# Reading the interface between a nanobody and a DUF3718 protein

We start with a nanobody of 119 residues that has no settled place on its target, a DUF3718 domain-containing protein from Pseudoalteromonas. Every structure and outcome we discuss is computed rather than measured.

The target sequence: MKYLAVPLLLISLGTQSQESEAEVLDKYVEIQQHSFLAAHLDDKCKFLSSSDRLLLDQAIKALGDEITLHPLNKVKSLGNPFLSATMKERAELYHCDEGVETYVQSKIDIAKIILKHYQ

The starting nanobody: QVQLVESGGGMVQPGGSLRLSCAASGFSFEGSIMSWVRRAPGKGPEWVSYIVFDDLIILYADSVKGRFTISRDNAKNTLYLQMNSLKPEDTALYYCARREGLLEPEPYWGQGTQVTVSS

A model of the two together, with the target as the first chain:
Amino acid sequence: MKYLAVPLLLISLGTQSQESEAEVLDKYVEIQQHSFLAAHLDDKCKFLSSSDRLLLDQAIKALGDEITLHPLNKVKSLGNPFLSATMKERAELYHCDEGVETYVQSKIDIAKIILKHYQ
Amino acid sequence: QVQLVESGGGMVQPGGSLRLSCAASGFSFEGSIMSWVRRAPGKGPEWVSYIVFDDLIILYADSVKGRFTISRDNAKNTLYLQMNSLKPEDTALYYCARREGLLEPEPYWGQGTQVTVSS
């Protein structure tokens, strides 16, 4: 038996479903903020190899496109230009030390997981 | 062809436990957004849990937080829901659902597995 798309998603999920979609979007934005912070810290401190930086940039673009197009994202200011600018200001607060390098390197594993989703 | 086959349901006393499984095929499981949805008798579907980007994002409905645990095994293409401290209000047909991205209007889901919690 072939299972067709069931029209239960939008009708059956109601208000609780909309709250969960918003919560998922908030988590996407949180991940994107960390990715931008890592990118700006790499701009400053040069922690990443060229190949790792490419992975980070690709994940930023892919996730940013989905955040921007999300129906619950009512303000374009939550897209890549706003998040990038905000995190650039935050990156200026850090020194280029081993703790910051560990943080930046950890975001490459996250980027790889994100990119599996968009393959 | 996308196929989702839920199993592991049954009858259990209040306070008991069950583990639901969802065998997936016909799509890239590892990159998919997976969720559990339930439908109680005479009611519309209720979202239970999401798991996104492997397990970077895990969300639960307030009614199940602390009692249910969603997980996935990408090597076996299988999604799980561990349900502990079950209550009569958890009685429902439980569906595993798959969505390619948050922009997709409707998920794919299976026929469900029945969970009945009663004395």

Numbering runs sequentially along each chain, not by an antibody scheme. All mutations are in the nanobody, whose binding loops are CDR1, CDR2 and CDR3. We compare each variant with the best design so far, the parent sequence.

## Around the three loops

Let's begin in CDR3 with p.Leu103Phe, which replaces a leucine of unknown contacts with an aromatic ring. The variant ranks worse. It cannot be placed reliably either, so we have no structural explanation.

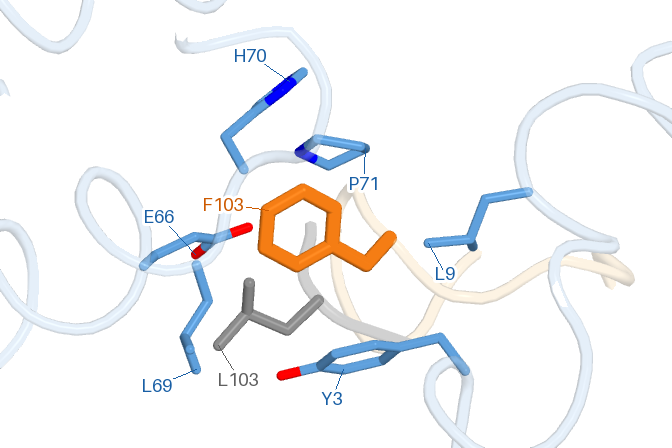
The p.Leu103Phe site, with the old side chain gray, the new one orange, and target residues including Glu66, Leu69, His70 and Pro71 blue. These views use one predicted model apiece and draw its polar contacts as dashes; some don't hold up in repeat predictions, and the text doesn't count them.

In CDR2, p.Leu56Val shortens another leucine whose partners we cannot assign. The predicted effect is negative. Lost hydrophobic reach is a possible cause, though the pose remains uncertain.

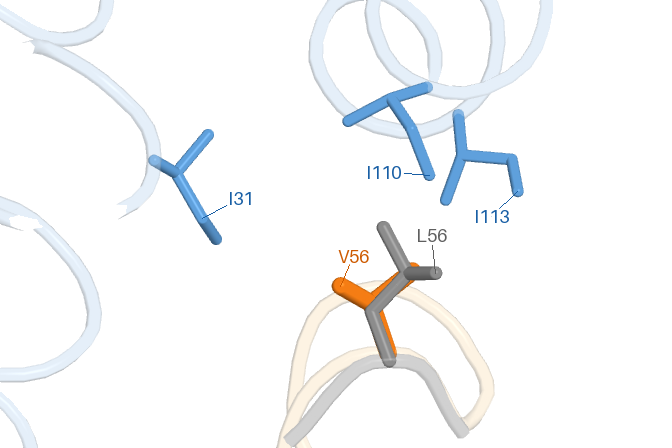
The p.Leu56Val site with target Ile31, Ile110 and Ile113.

Nearby, p.Asp54Tyr trades a small acid, also unplaced, for a large aromatic. This is computed to be unfavorable. We cannot tell whether charge or size is responsible.

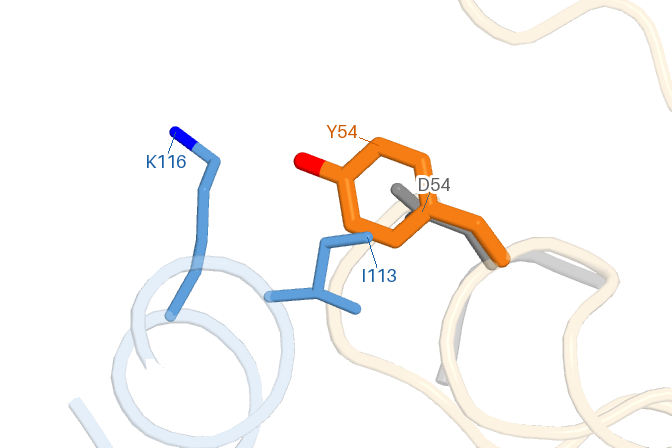
The p.Asp54Tyr site with target Ile113 and Lys116.

Now take p.Gly31Gln + p.Leu59Met, which adds a polar side chain in CDR1 and a more flexible one in CDR2. The pair underperforms in silico. Without trustworthy contacts before or after, neither mutation can be singled out.

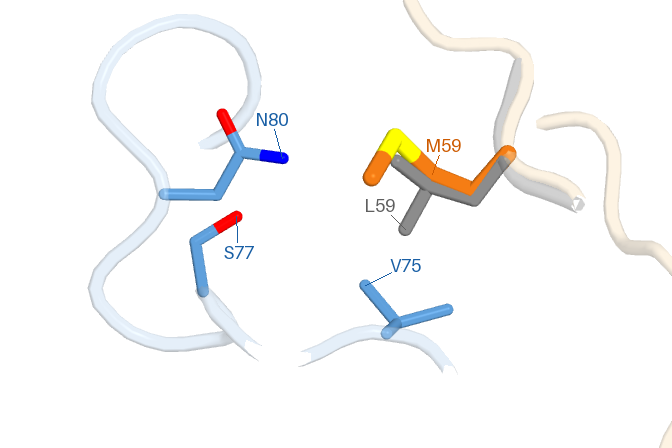
The p.Leu59Met site with target Val75, Ser77 and Asn80, the old binder overlaid on the new pose.

With p.Arg99Asp, we reverse a CDR3 charge that has no assigned partner. The result is a poorer predicted binder. Positive charge may matter here, but the pose is too doubtful to show why.

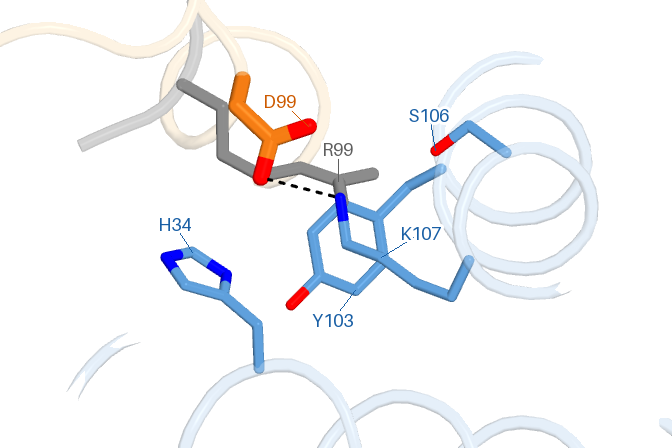
The p.Arg99Asp site with target His34, Tyr103, Ser106 and Lys107, the old binder overlaid on the new pose.

The combination p.Gly31Ala + p.Leu102Phe enlarges two unplaced residues, in CDR1 and CDR3. It ranks worse and offers no dependable contacts to interpret. The starting design remains our parent sequence.

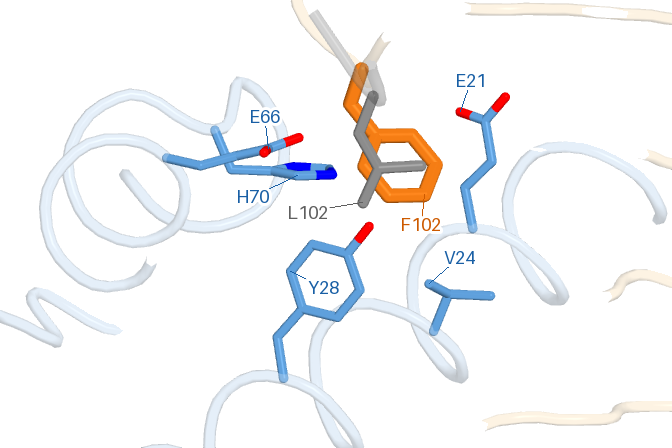
The p.Leu102Phe site with target Glu21, Val24, Tyr28, Glu66 and His70.

Consider p.Leu103Ser, which makes the CDR3 leucine we first examined small and polar. The predicted effect is positive, and this becomes the parent sequence. We now have a credible pose, in which Ser103 just brushes target Glu66, Leu69, His70 and Pro71. Since serine contributes so little contact, the likely benefit is room for the loop to settle, which would also fit the phenylalanine result.

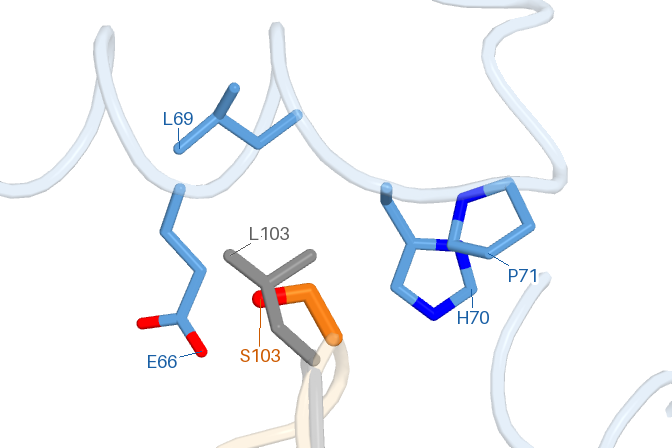
The p.Leu103Ser site with target Glu66, Leu69, His70 and Pro71.

## Target Lys116 and the nearby helices

Next comes p.Asp54Leu + p.Ile57Leu in CDR2. Asp54 rests against target Ile113 and forms a salt bridge with Lys116, while the nanobody's Ile57 lies against target Lys27, Tyr28 and Ile31. The variant ranks far worse, and the pose is no longer reliable. Removing the charge could be responsible, as could moving the side-chain branch at position 57; the pair does not separate them.

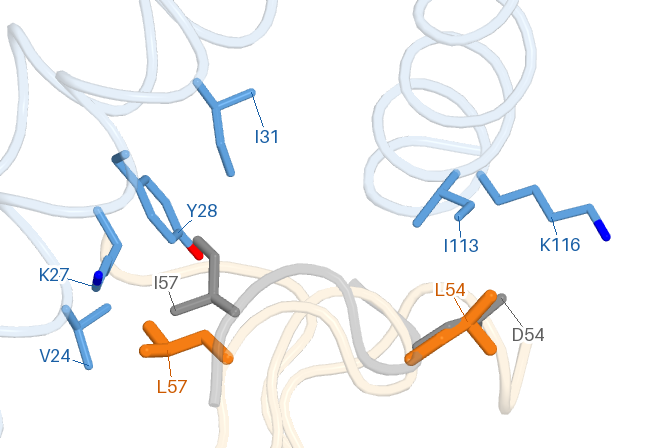
The p.Asp54Leu + p.Ile57Leu sites with target Lys27, Tyr28, Ile31, Ile113 and Lys116.

In CDR1, p.Glu30Arg reverses the charge of a glutamate that touches target Lys116 and forms its own salt bridge to it. This variant outperforms the parent sequence in silico, and we carry it forward. Arg30 still touches the lysine, putting two positive charges close together. The nanobody also loses its Asp54 salt bridge, along with two links to target His117: a backbone hydrogen bond from Gly31 and packing from Ile33. These contacts do not explain the gain.

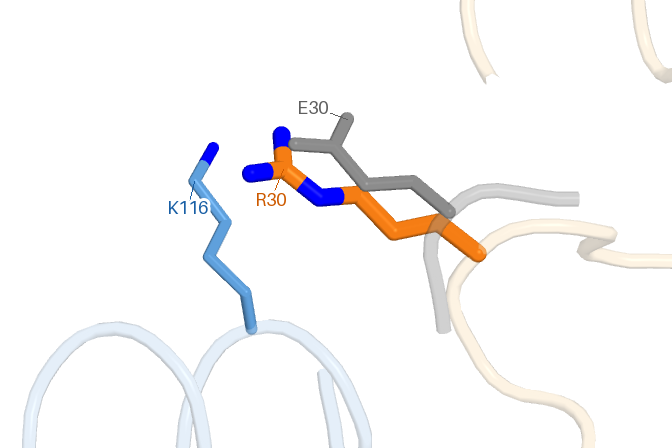
The p.Glu30Arg site with target Lys116.

## Where CDR2 and CDR3 meet the target

Back in CDR3, p.Ser103Ile puts a branched hydrophobe in place of the serine, which now leans on target Leu69. It is computed to be strongly unfavorable. The pose becomes uncertain, as it is with leucine and phenylalanine, suggesting that a hydrophobic neighbor does not guarantee space for a larger side chain.

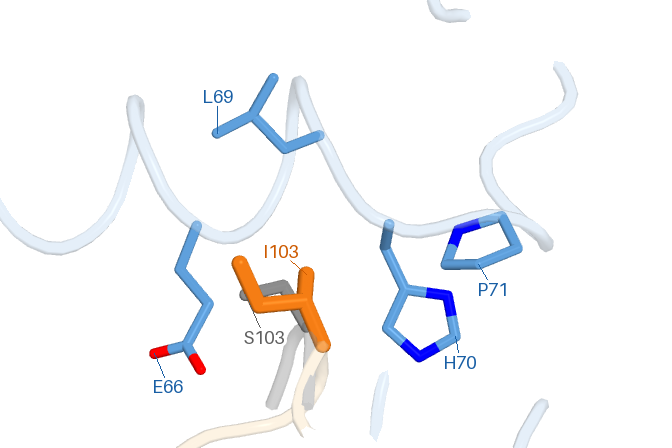
The p.Ser103Ile site with target Glu66, Leu69, His70 and Pro71.

The mutation p.Phe53Val shrinks a CDR2 residue that sits among target Tyr28, Leu63, Ile114, His117 and Tyr118. We get a much poorer predicted binder, with no dependable placement. The ring spans residues from three separate stretches of the target, and valine is probably too short to fill that space.

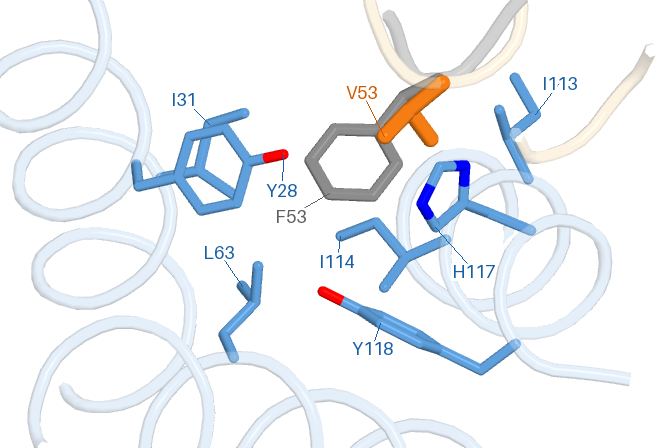
The p.Phe53Val variant overlaid on the earlier pose, with target Tyr28, Leu63, Ile114, His117 and Tyr118.

Further along CDR2, p.Leu59Ile reshapes a leucine lying against target Glu23, Val24 and Lys27. The predicted effect is neutral, so we keep leucine. The pose shifts, and isoleucine retains the first two contacts without the third. This position seems to tolerate a change in branching.

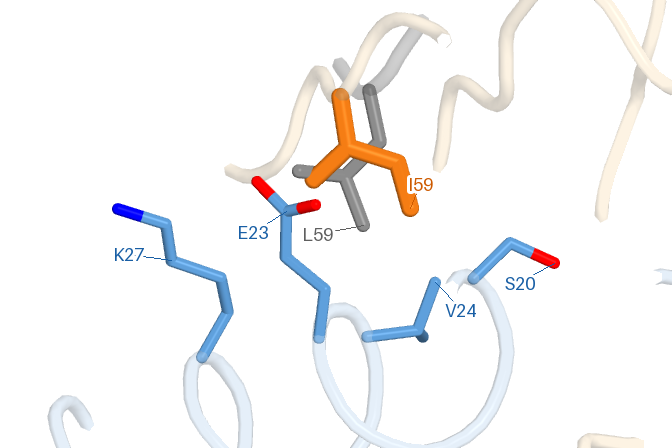
The p.Leu59Ile site with target Ser20, Glu23, Val24 and Lys27.

What about p.Arg99Ser, at a CDR3 arginine that now forms a salt bridge with target Glu21? It underperforms badly in silico, and the complex loses its defined arrangement. Serine has neither the length nor the charge to replace that bridge, a plausible cause that also fits the earlier aspartate.

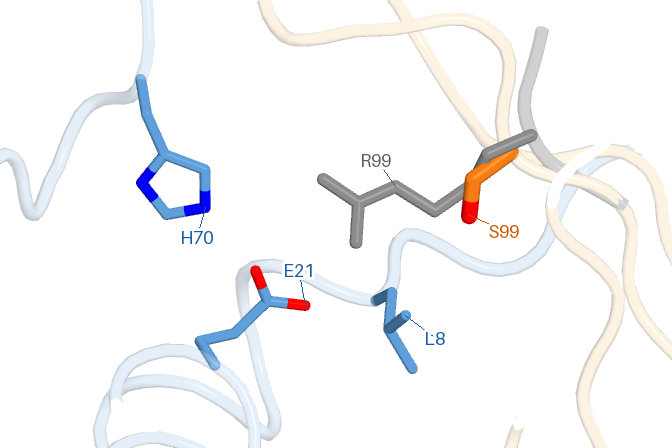
The p.Arg99Ser variant overlaid on the earlier pose, with target Leu8, Glu21 and His70.

With p.Ser103Lys, the serine beside target Leu69 becomes long and positively charged. The predicted effect is strongly negative, and no convincing pose remains. Target Glu66 is nearby, but any attraction to it apparently fails to compensate. Greater size is what all the poorer residues at position 103 share.

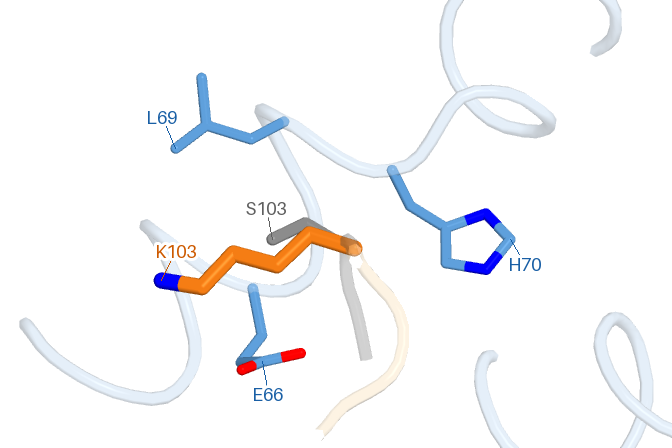
The p.Ser103Lys site with target Glu66, Leu69 and His70.

Two residues away, p.Gly101Arg adds a long, positive side chain where glycine only grazes target Glu66. This ranks better and becomes the parent sequence. Arg101 lies against target Glu66 and Tyr118, and an acid and an aromatic ring are both suitable neighbors for arginine. The pose also shifts: framework Glu46 and Trp47 reach target Gln16, and the nanobody's Glu100 gains a backbone hydrogen bond to target His117. The benefit may therefore be spread across the interface.

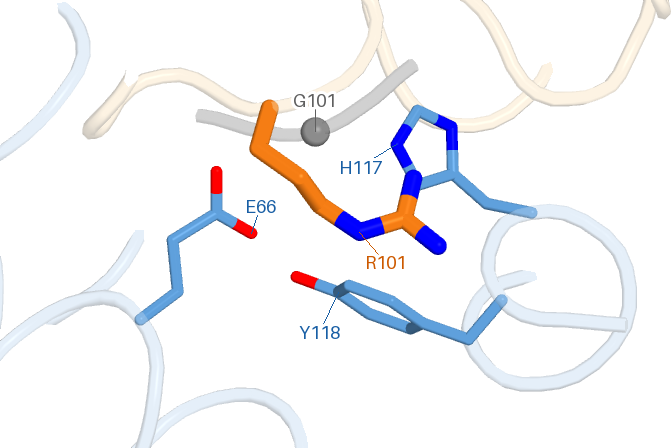
The p.Gly101Arg site with target Glu66, His117 and Tyr118.

## The charged positions of CDR1 and CDR3

In this setting, p.Arg30Glu restores the original acid where arginine presses against the like charge of target Lys116. The variant ranks about the same, and Arg30 stays. Glutamate only skims target Lys116 and His117. The nanobody's Asp54 regains its salt bridge and its Phe53 reaches target Ile31, but the framework loses target Gln16 and Leu102 loses its packing against target Glu66. These changes may cancel out.

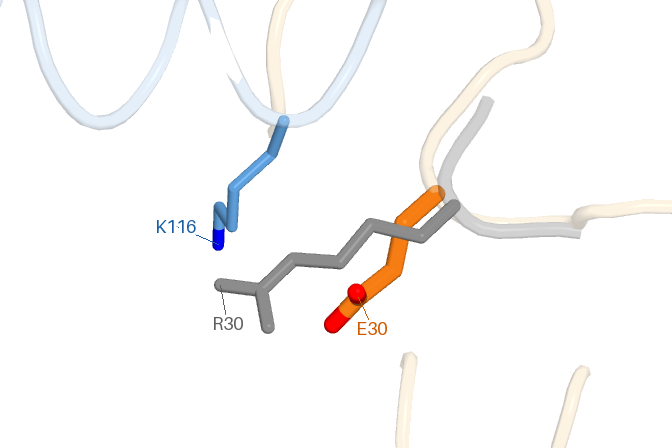
The p.Arg30Glu site with target Lys116.

Now consider p.Arg99Lys + p.Glu100Arg in CDR3. Arg99 pairs with target Glu21, and Glu100 makes that backbone hydrogen bond to target His117. Together the mutations are computed to be favorable, and both enter the parent sequence. Lys99 preserves the salt bridge, while Arg100 makes little contact with the histidine.

Elsewhere in the loop, Leu102 gains contact with target Glu21 but gives up packing against Glu66 and a backbone hydrogen bond to His70. The nanobody's Ser103 moves its contact from target Leu69 to His70. The rearranged loop may fit better, though we cannot credit either mutation alone.

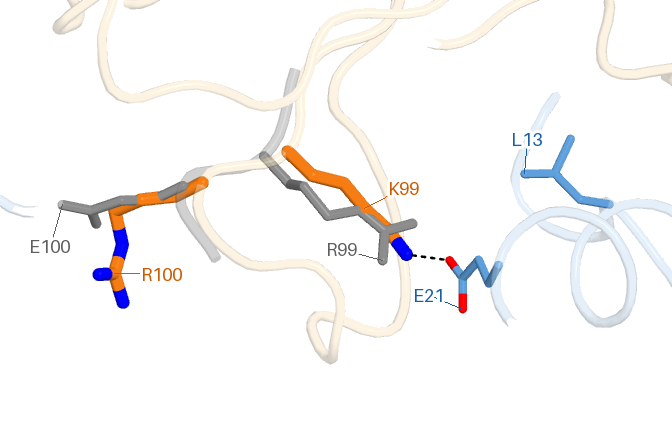
The p.Arg99Lys + p.Glu100Arg sites with target Leu13 and Glu21.

With p.Arg30Gln, we put a neutral amide in place of the positive charge touching target Lys116. The prediction is essentially unchanged, so the parent sequence stands. Glutamine keeps the lysine contact, while framework Trp109 loses target Leu13. Relieving the apparent repulsion seems to bring no net benefit.

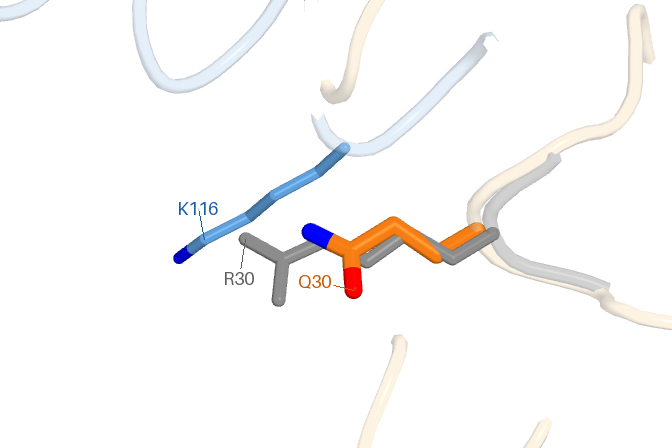
The p.Arg30Gln site with target Lys116.

We also revisit p.Arg30Glu, now alongside the altered CDR3, with arginine still against target Lys116. It is a comparable predicted binder and is not carried forward. Glu30 touches the lysine, and the nanobody's Asp54 bridges to it again. Arginine's earlier advantage thus appears to depend on the surrounding sequence.

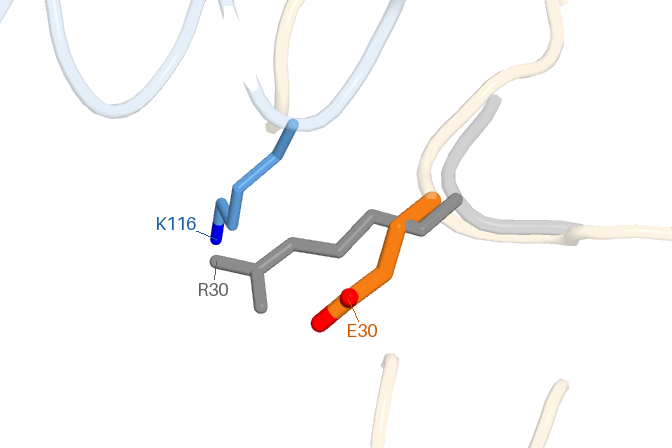
The p.Arg30Glu site in this variant, with target Lys116.

## The whole interface

The best design overall carries p.Glu30Arg + p.Arg99Lys + p.Glu100Arg + p.Gly101Arg + p.Leu103Ser. It ranks far better than the start, and its interface is predicted with confidence.

Its sequence: QVQLVESGGGMVQPGGSLRLSCAASGFSFRGSIMSWVRRAPGKGPEWVSYIVFDDLIILYADSVKGRFTISRDNAKNTLYLQMNSLKPEDTALYYCARKRRLSEPEPYWGQGTQVTVSS

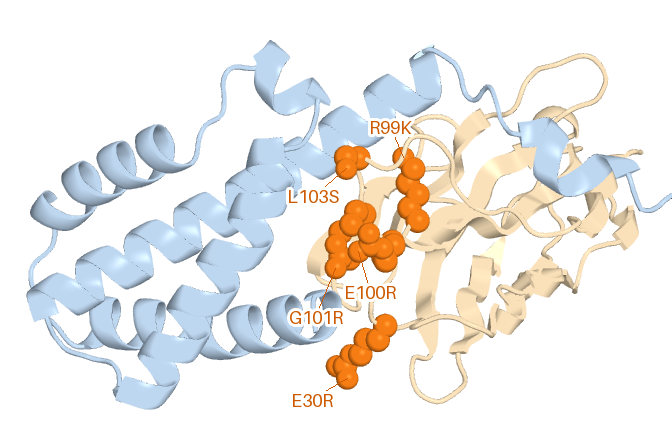
The final complex, with the target pale blue, the nanobody pale orange and the side chains that differ from the start as orange spheres.

So what does this target want? The predictions favor a largely hydrophobic CDR2 against its helices, with a large aromatic at position 53 among target Tyr28, Leu63, Ile114, His117 and Tyr118. The nanobody's Leu56, Ile57 and Leu59 extend that surface, isoleucine serves about equally at 59, and Asp54 is best left in place.

In CDR3, they favor a positive side chain at 99 for target Glu21, arginine at 101 against target Glu66 and Tyr118, and a small serine at 103. The nanobody's Leu102 makes broad modelled contact with target Glu21, Val24, Leu25, Tyr28 and His70, although no variant isolates its contribution. Framework contacts along the target's N-terminal stretch are likewise untested.

The changes to avoid, on these predictions, are shrinking the nanobody's Phe53 or Leu56, removing the positive charge at 99, and adding bulk at 103. Position 30 is more forgiving: once CDR3 has its final form, positive, neutral and negative side chains all rank about the same.